# Editing a minibinder against a PNKP phosphatase domain

The surface this binder covers is mostly helical, a patch rich in alanine and larger nonpolar side chains, with loops and polar residues at its edges. It belongs to the polynucleotide kinase PNKP phosphatase domain-containing protein of an Actinomycetes bacterium.

Target sequence: MSVTGIDMSVTGIVVFDIDGVLADGEHREHFLASRPKDWTSFFAFLCDDEPIERGIECLRALMVTHDCVLLSGRPERTRIATLAWLAACGVGQLPVYLRPDRDYRPAPQFKAEVLAALGGPGAVGLVIDDDERVVAALMAAGYPVEHFTR

Starting minibinder, 89 residues: MSEEELGEEERKRRRKTRDIGDAIEAADLLFKPENIEKVREILKRRNPKEVLKHARKIVERLLKHPKLREEAEEILKLVNELLKEVGEN

The binder's first helix lies against target Ser41, Ala44 and Phe45 and continues past Arg77, Thr78, Ile80 and Ala81. Its third helix follows the target from Ile80 to Ala84, and the loop after it reaches target Ala87, Gly92 and Gln93.

All structures and outcomes here are computed predictions, with no experiment to confirm them. Each variant makes one edit to the incumbent, the best design so far, and is compared with it.

## The binder's loop and first helix

Q: Does Lys67Asn improve predicted binding to the target?

A: No, it is roughly neutral. Lys67, in the binder's loop, only grazes target Gln93, and asparagine makes no lasting contact. So faint a touch seems to contribute little, and the starting design remains the incumbent.

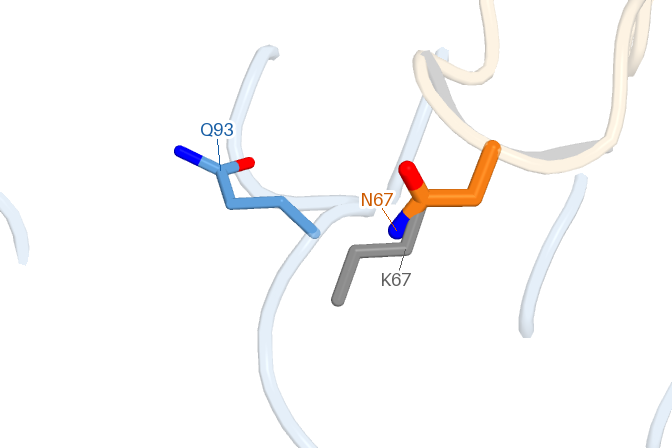
Lys67Asn beside target Gln93, with the old side chain in gray, the new one in orange and the target residue in blue. The close-ups each come from a single predicted structure, whose polar contacts are dashed; some don't hold up in repeat predictions, and the text doesn't count them.

Q: Does Ala23Gly render the binder less effective at binding the target?

A: No, it is predicted to be more effective, and this variant becomes the incumbent. Neither alanine nor glycine at this first-helix position keeps contact with the target, so the contacts do not explain the gain.

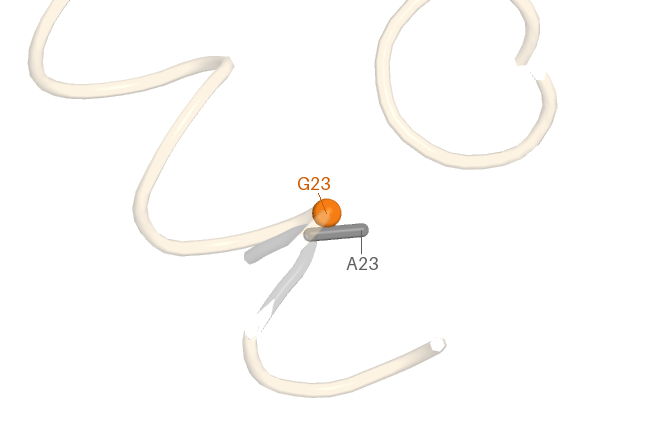
Ala23Gly, with no target residue near enough to be drawn.

Q: Would you keep the Gly21Ala variant or drop it?

A: Keep it; predicted binding improves, and the edit carries forward. Binder Gly21 brushes target Ala44, while alanine brushes Thr40 as well. The added methyl group may fill a little space, and alanine's greater preference for helices may steady the first helix.

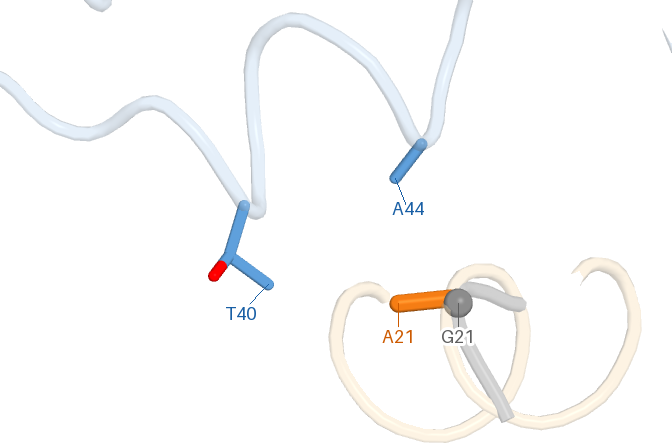
Gly21Ala with target Thr40 and Ala44.

## Where the third helix meets the loop

Q: How does binding shift, if at all, with His65Asn?

A: It shifts downward in the prediction, so histidine stays. In the binder's loop, His65 rests against target Ala87 and Gly92 and hydrogen-bonds to the Gly92 backbone. Asparagine keeps the bond but loses the packing, which suggests that the bond alone is not enough. Elsewhere, binder Lys67 gains a hydrogen bond to the target Gln93 backbone, and binder Ile24 leaves target Thr78.

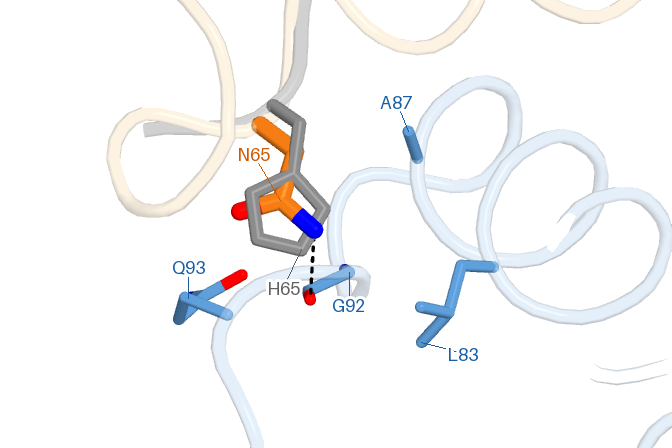
His65Asn among target Leu83, Ala87, Gly92 and Gln93.

Q: Does Lys64Leu make the binder–target association less stable?

A: No, the modelled association becomes more stable, giving a new incumbent. At the end of the third helix, lysine only skims target Ala87 and Ala88, whereas leucine settles against both. Binder Arg61 also gains contact with Ala88. The two alanine methyl groups probably suit a nonpolar neighbour better than a flexible, charged one.

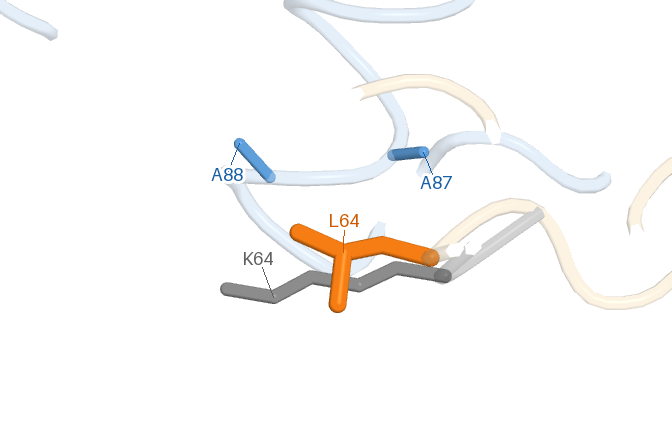
Lys64Leu with target Ala87 and Ala88.

Q: Would Pro66Trp likely compromise the binder's hold on the target?

A: Yes, the predicted hold weakens, and proline stays. Both residues lie against target Gln93, so the contacts offer no clear cause. Proline restricts the backbone and may help shape the binder's loop in a way tryptophan cannot.

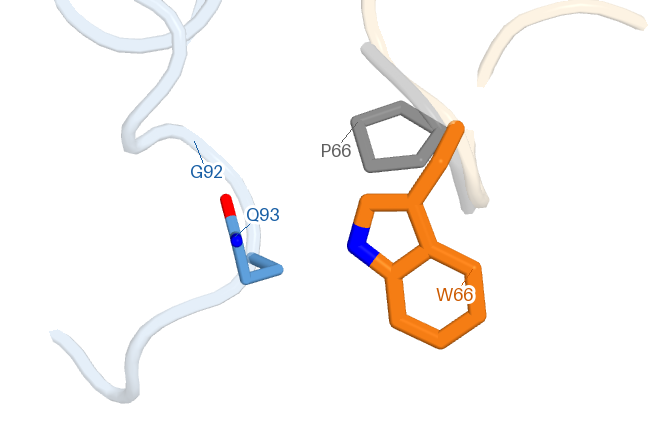
Pro66Trp near target Gly92 and Gln93.

## Charged side chains around the patch

Q: Does Asp28Phe improve binding to the target?

A: No, predicted binding is about level, and the incumbent stands. Asp28, on the first helix, meets target Arg77 and Ile80. Phenylalanine reaches Glu76 and Arg79 too, while binder Leu62 loses target Ile80. The ring's extra neighbours are charged and may offer a nonpolar group little reward.

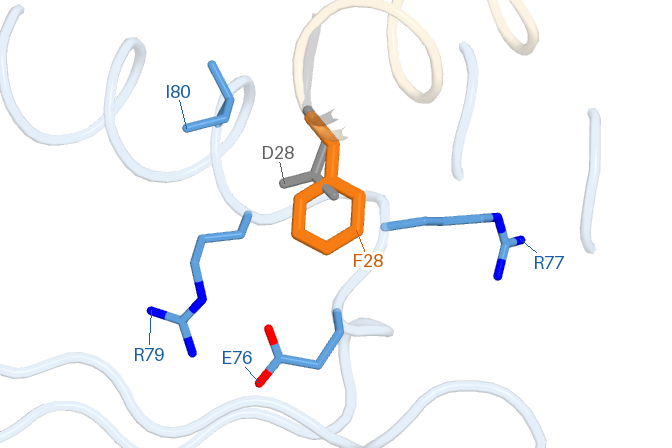
Asp28Phe with target Glu76, Arg77, Arg79 and Ile80.

Q: Does Glu25Tyr render the binder less effective?

A: No; it is computed to be about equally effective, and the edit is set aside. Glu25, on the first helix, hardly reaches target Arg77, while tyrosine leans against it. Aromatic rings often pair well with arginine, but any benefit may be offset by losing glutamate's attraction to the positive charge.

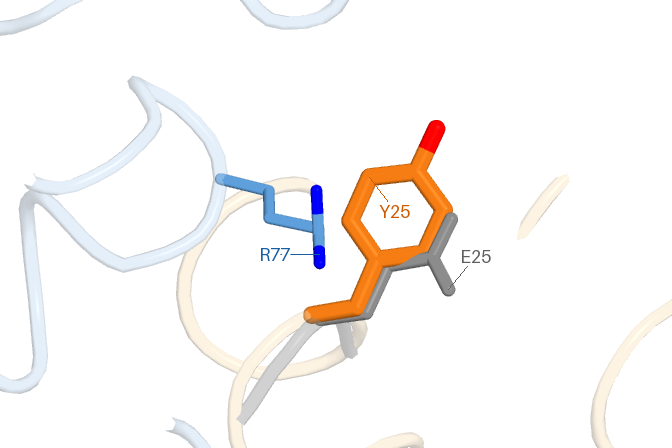
Glu25Tyr beside target Arg77.

Q: Would you keep the Arg61Gly variant or drop it?

A: Either way; predicted binding hardly moves, and the incumbent retains arginine. From the third helix, Arg61 hydrogen-bonds to the backbone of target Cys47 and lies across Ala84, Trp85 and Ala88. Glycine leaves only faint contact with target Ala84 and Ala87. The contacts do not explain why so much can go at no apparent cost.

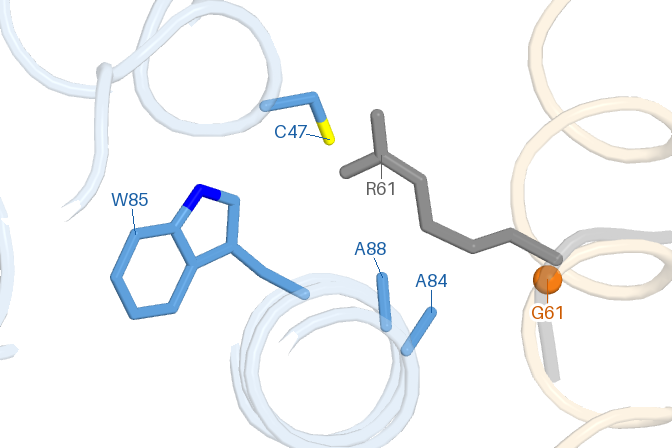
Arg61Gly with target Cys47, Ala84, Trp85 and Ala88.

Q: Can you tell how binding shifts, if at all, with Lys67Arg?

A: It shows no real shift in the prediction, so lysine stays. Where lysine grazes target Gln93, arginine presses against it and hydrogen-bonds to its backbone. At this edge of the interface, the new bond may simply replace one with water.

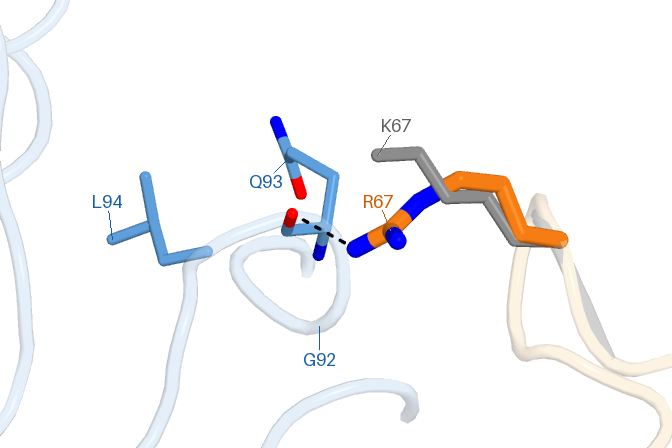
Lys67Arg near target Gly92, Gln93 and Leu94.

## Around target Ile80

Q: Does Leu62Gln make the association less stable?

A: Yes, it is predicted to be far less stable, and the edit is dropped. Leu62, on the third helix, sits against target Ile80, Leu83 and Ala84. The glutamine variant cannot be placed reliably on the target, so its contacts are unknown. A plausible cause is that a long side chain carries a polar amide into a nonpolar site with no hydrogen-bond partner.

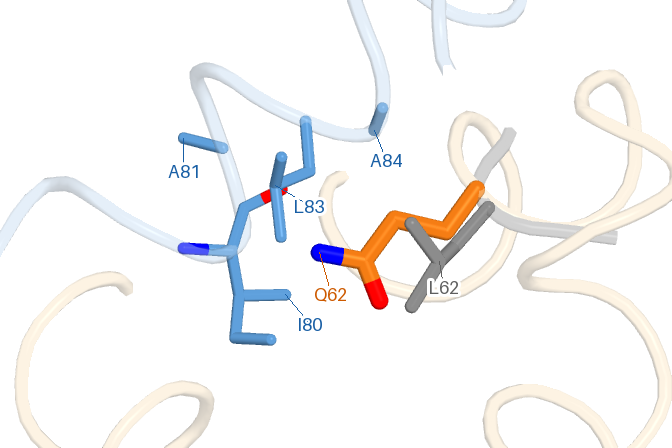
Leu62Gln, with the variant laid onto the earlier design's pose beside target Ile80, Ala81, Leu83 and Ala84.

Q: Would Leu62Thr likely compromise the binder's hold?

A: Unlikely; the modelled hold stays about the same, and leucine remains. Threonine reduces leucine's packing to light touches on target Ile80 and Ala84, while binder His65 picks up target Leu83. Threonine is polar too, but may be short enough to avoid burying its hydroxyl deeply.

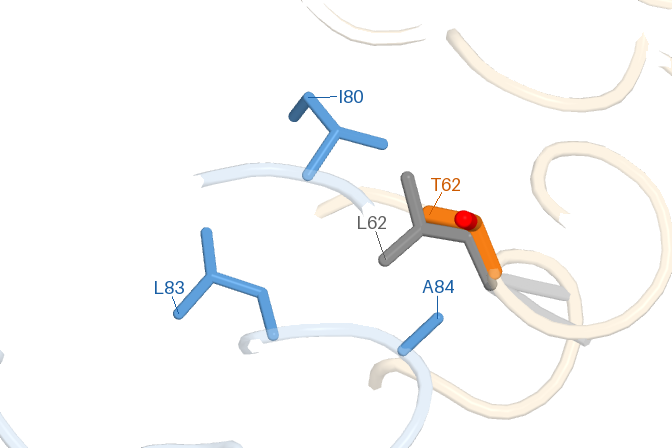
Leu62Thr with target Ile80, Leu83 and Ala84.

Q: Does Ala27Tyr improve binding to the target?

A: No, it makes predicted binding far worse and is discarded. Ala27, on the first helix, just reaches target Ile80, yet the much larger tyrosine finds no stable contact. Binder Ile24 loses target Thr78 and Ala81, and binder Asp28 loses target Arg77, although binder Lys57 gains a salt bridge to target Asp48. The ring probably has no room and forces the binder to sit differently.

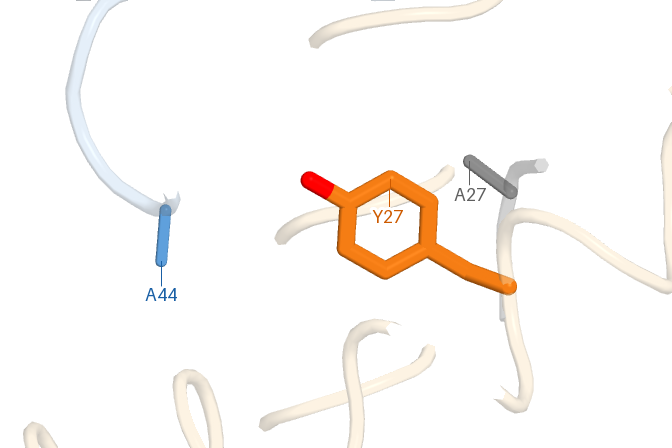
Ala27Tyr, with the old binder laid onto the new pose and target Ala44 drawn.

Q: Does Leu62Ala render the binder less effective?

A: No; it is predicted to be about as effective, and the incumbent is unchanged. Of leucine's three target partners, alanine keeps only a trace of Ala84, and binder Leu64 loses target Ala87. However, binder His65 and Leu68 now meet target Leu83, and binder Asp28 hydrogen-bonds to the target Ile80 backbone. Neighbours appear able to compensate when this side chain is small.

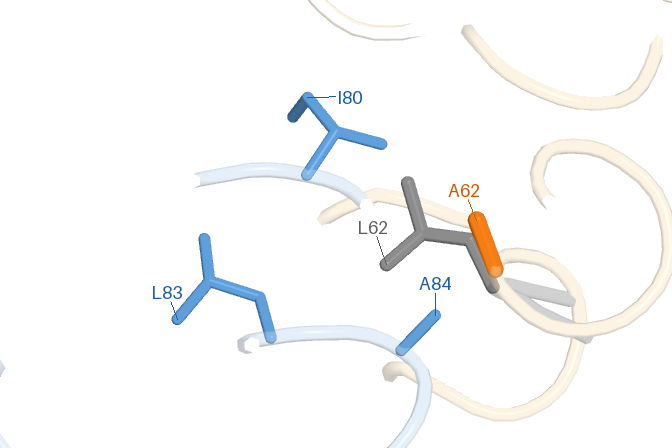
Leu62Ala with target Ile80, Leu83 and Ala84.

Q: Would you keep the Phe31Val variant or drop it?

A: Either way; computed binding is much the same, so the first helix retains Phe31. Both side chains rest on target Ile80, which suggests that a smaller nonpolar group serves as well as the ring.

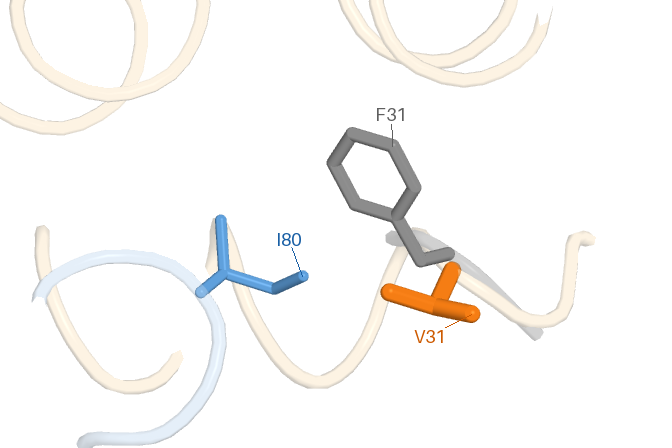
The binder edit Phe31Val beside target Ile80.

## Along the first helix and across to the loop

Q: How does binding shift, if at all, with Glu25Leu?

A: It stays about level in the prediction, and the edit is not carried forward. Leucine, like glutamate, only brushes target Arg77, while binder Ile24 gains contact with target Cys47. With acidic, aromatic and aliphatic residues faring alike, binder position 25 seems undemanding.

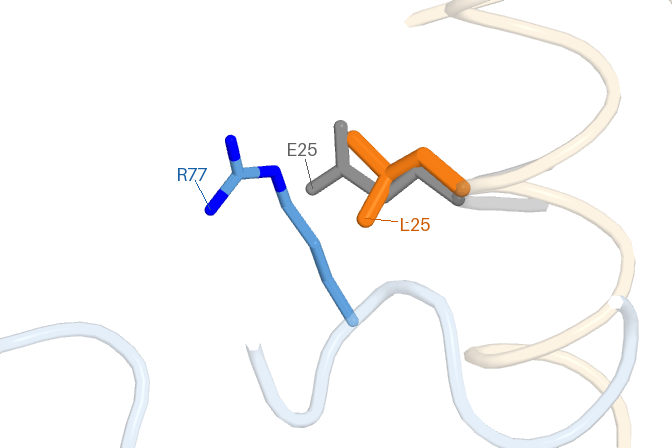
Glu25Leu beside target Arg77.

Q: Does His65Val make the association less stable?

A: Yes, the modelled association becomes less stable, and histidine stays. Valine contacts target Ala87, Gly92 and Gln93, but its side chain cannot hydrogen-bond to Gly92. Binder Lys67 gains packing and a backbone hydrogen bond at target Gln93, while binder Ile24 loses target Thr78, and binder Ile58 and Arg61 lose their links to target Cys47. Since asparagine keeps only the bond and valine only the packing, histidine's advantage probably lies in supplying both.

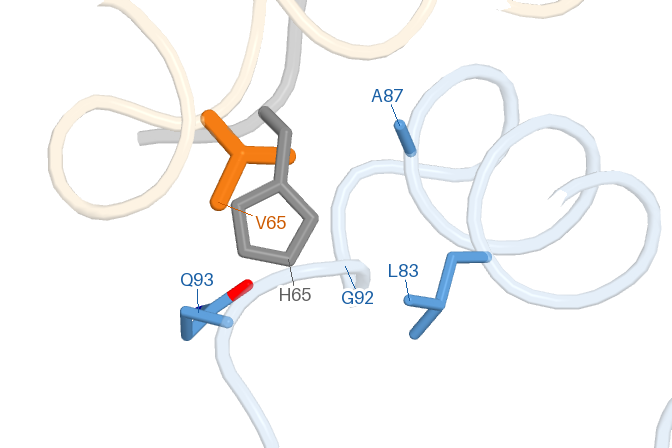
His65Val among target Leu83, Ala87, Gly92 and Gln93.

Q: Would Ala27Ser likely compromise the binder's hold?

A: Unlikely; the hold is expected to stay about the same, and alanine remains. Serine keeps the light contact with target Ile80 and adds another with Ala81. Set beside the tyrosine variant, this suggests that size matters more than polarity here.

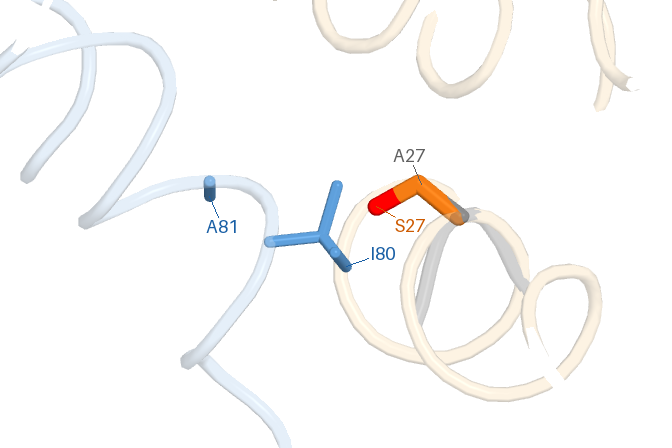
Ala27Ser with target Ile80 and Ala81.

Q: Does Ile24Thr improve binding to the target?

A: No, it makes predicted binding worse, so isoleucine stays. From the first helix, Ile24 spans target Ala44, Thr78 and Ala81. Threonine holds only Ala44, though it adds a hydrogen bond to that residue's backbone. Binder Ile58, Leu62 and Leu64 also lose target Cys47, Ile80 and Ala88, respectively. Binder Thr17 now meets the target's Phe31, and binder Lys57 forms a salt bridge with target Asp48, but these gains apparently cannot replace a nonpolar bridge between the target's helices.

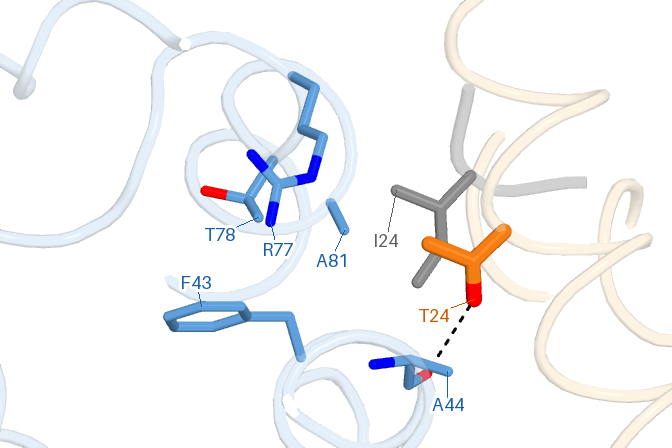
Ile24Thr with target Phe43, Ala44, Arg77, Thr78 and Ala81.

## The whole interface

The best design carries Ala23Gly, Gly21Ala and Lys64Leu. It is predicted to bind far better than the start, and its interface is modelled with confidence.

Final sequence: MSEEELGEEERKRRRKTRDIADGIEAADLLFKPENIEKVREILKRRNPKEVLKHARKIVERLLLHPKLREEAEEILKLVNELLKEVGEN

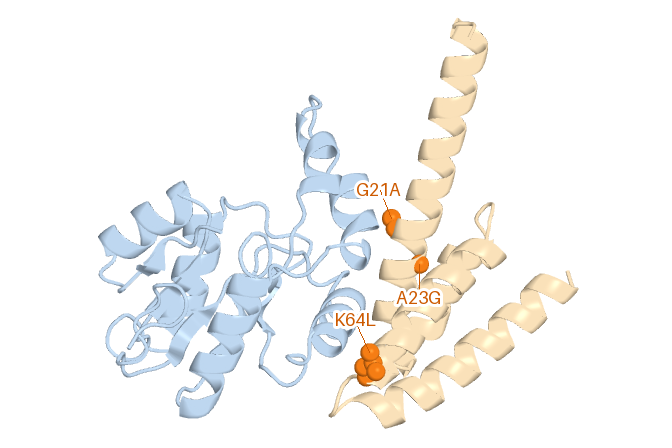
The final complex, with the target in pale blue, the binder in pale orange and the side chains that differ from the start as orange spheres.

The predictions favor nonpolar packing on the target's alanine-rich helices, with isoleucine at binder position 24 spanning target Ala44, Thr78 and Ala81, and leucine at 64 covering target Ala87 and Ala88. In the binder's loop, they favor His65, which both packs and hydrogen-bonds at target Gly92, followed by Pro66. The first helix does best with small residues around Ile24: alanine at 21, alanine or serine at 27 and, for unclear reasons, glycine at 23. Binder Thr17, Ile20 and Ile58 also line the interface but are untested.

Binder position 62 accepts leucine, threonine or alanine, and the edits tried at 25, 28, 31, 61 and 67 make little predicted difference, even when they add contacts. The predictions argue against threonine at 24, asparagine or valine at 65 and tryptophan at 66, and most strongly against a bulky ring at 27 or glutamine's long polar side chain at 62.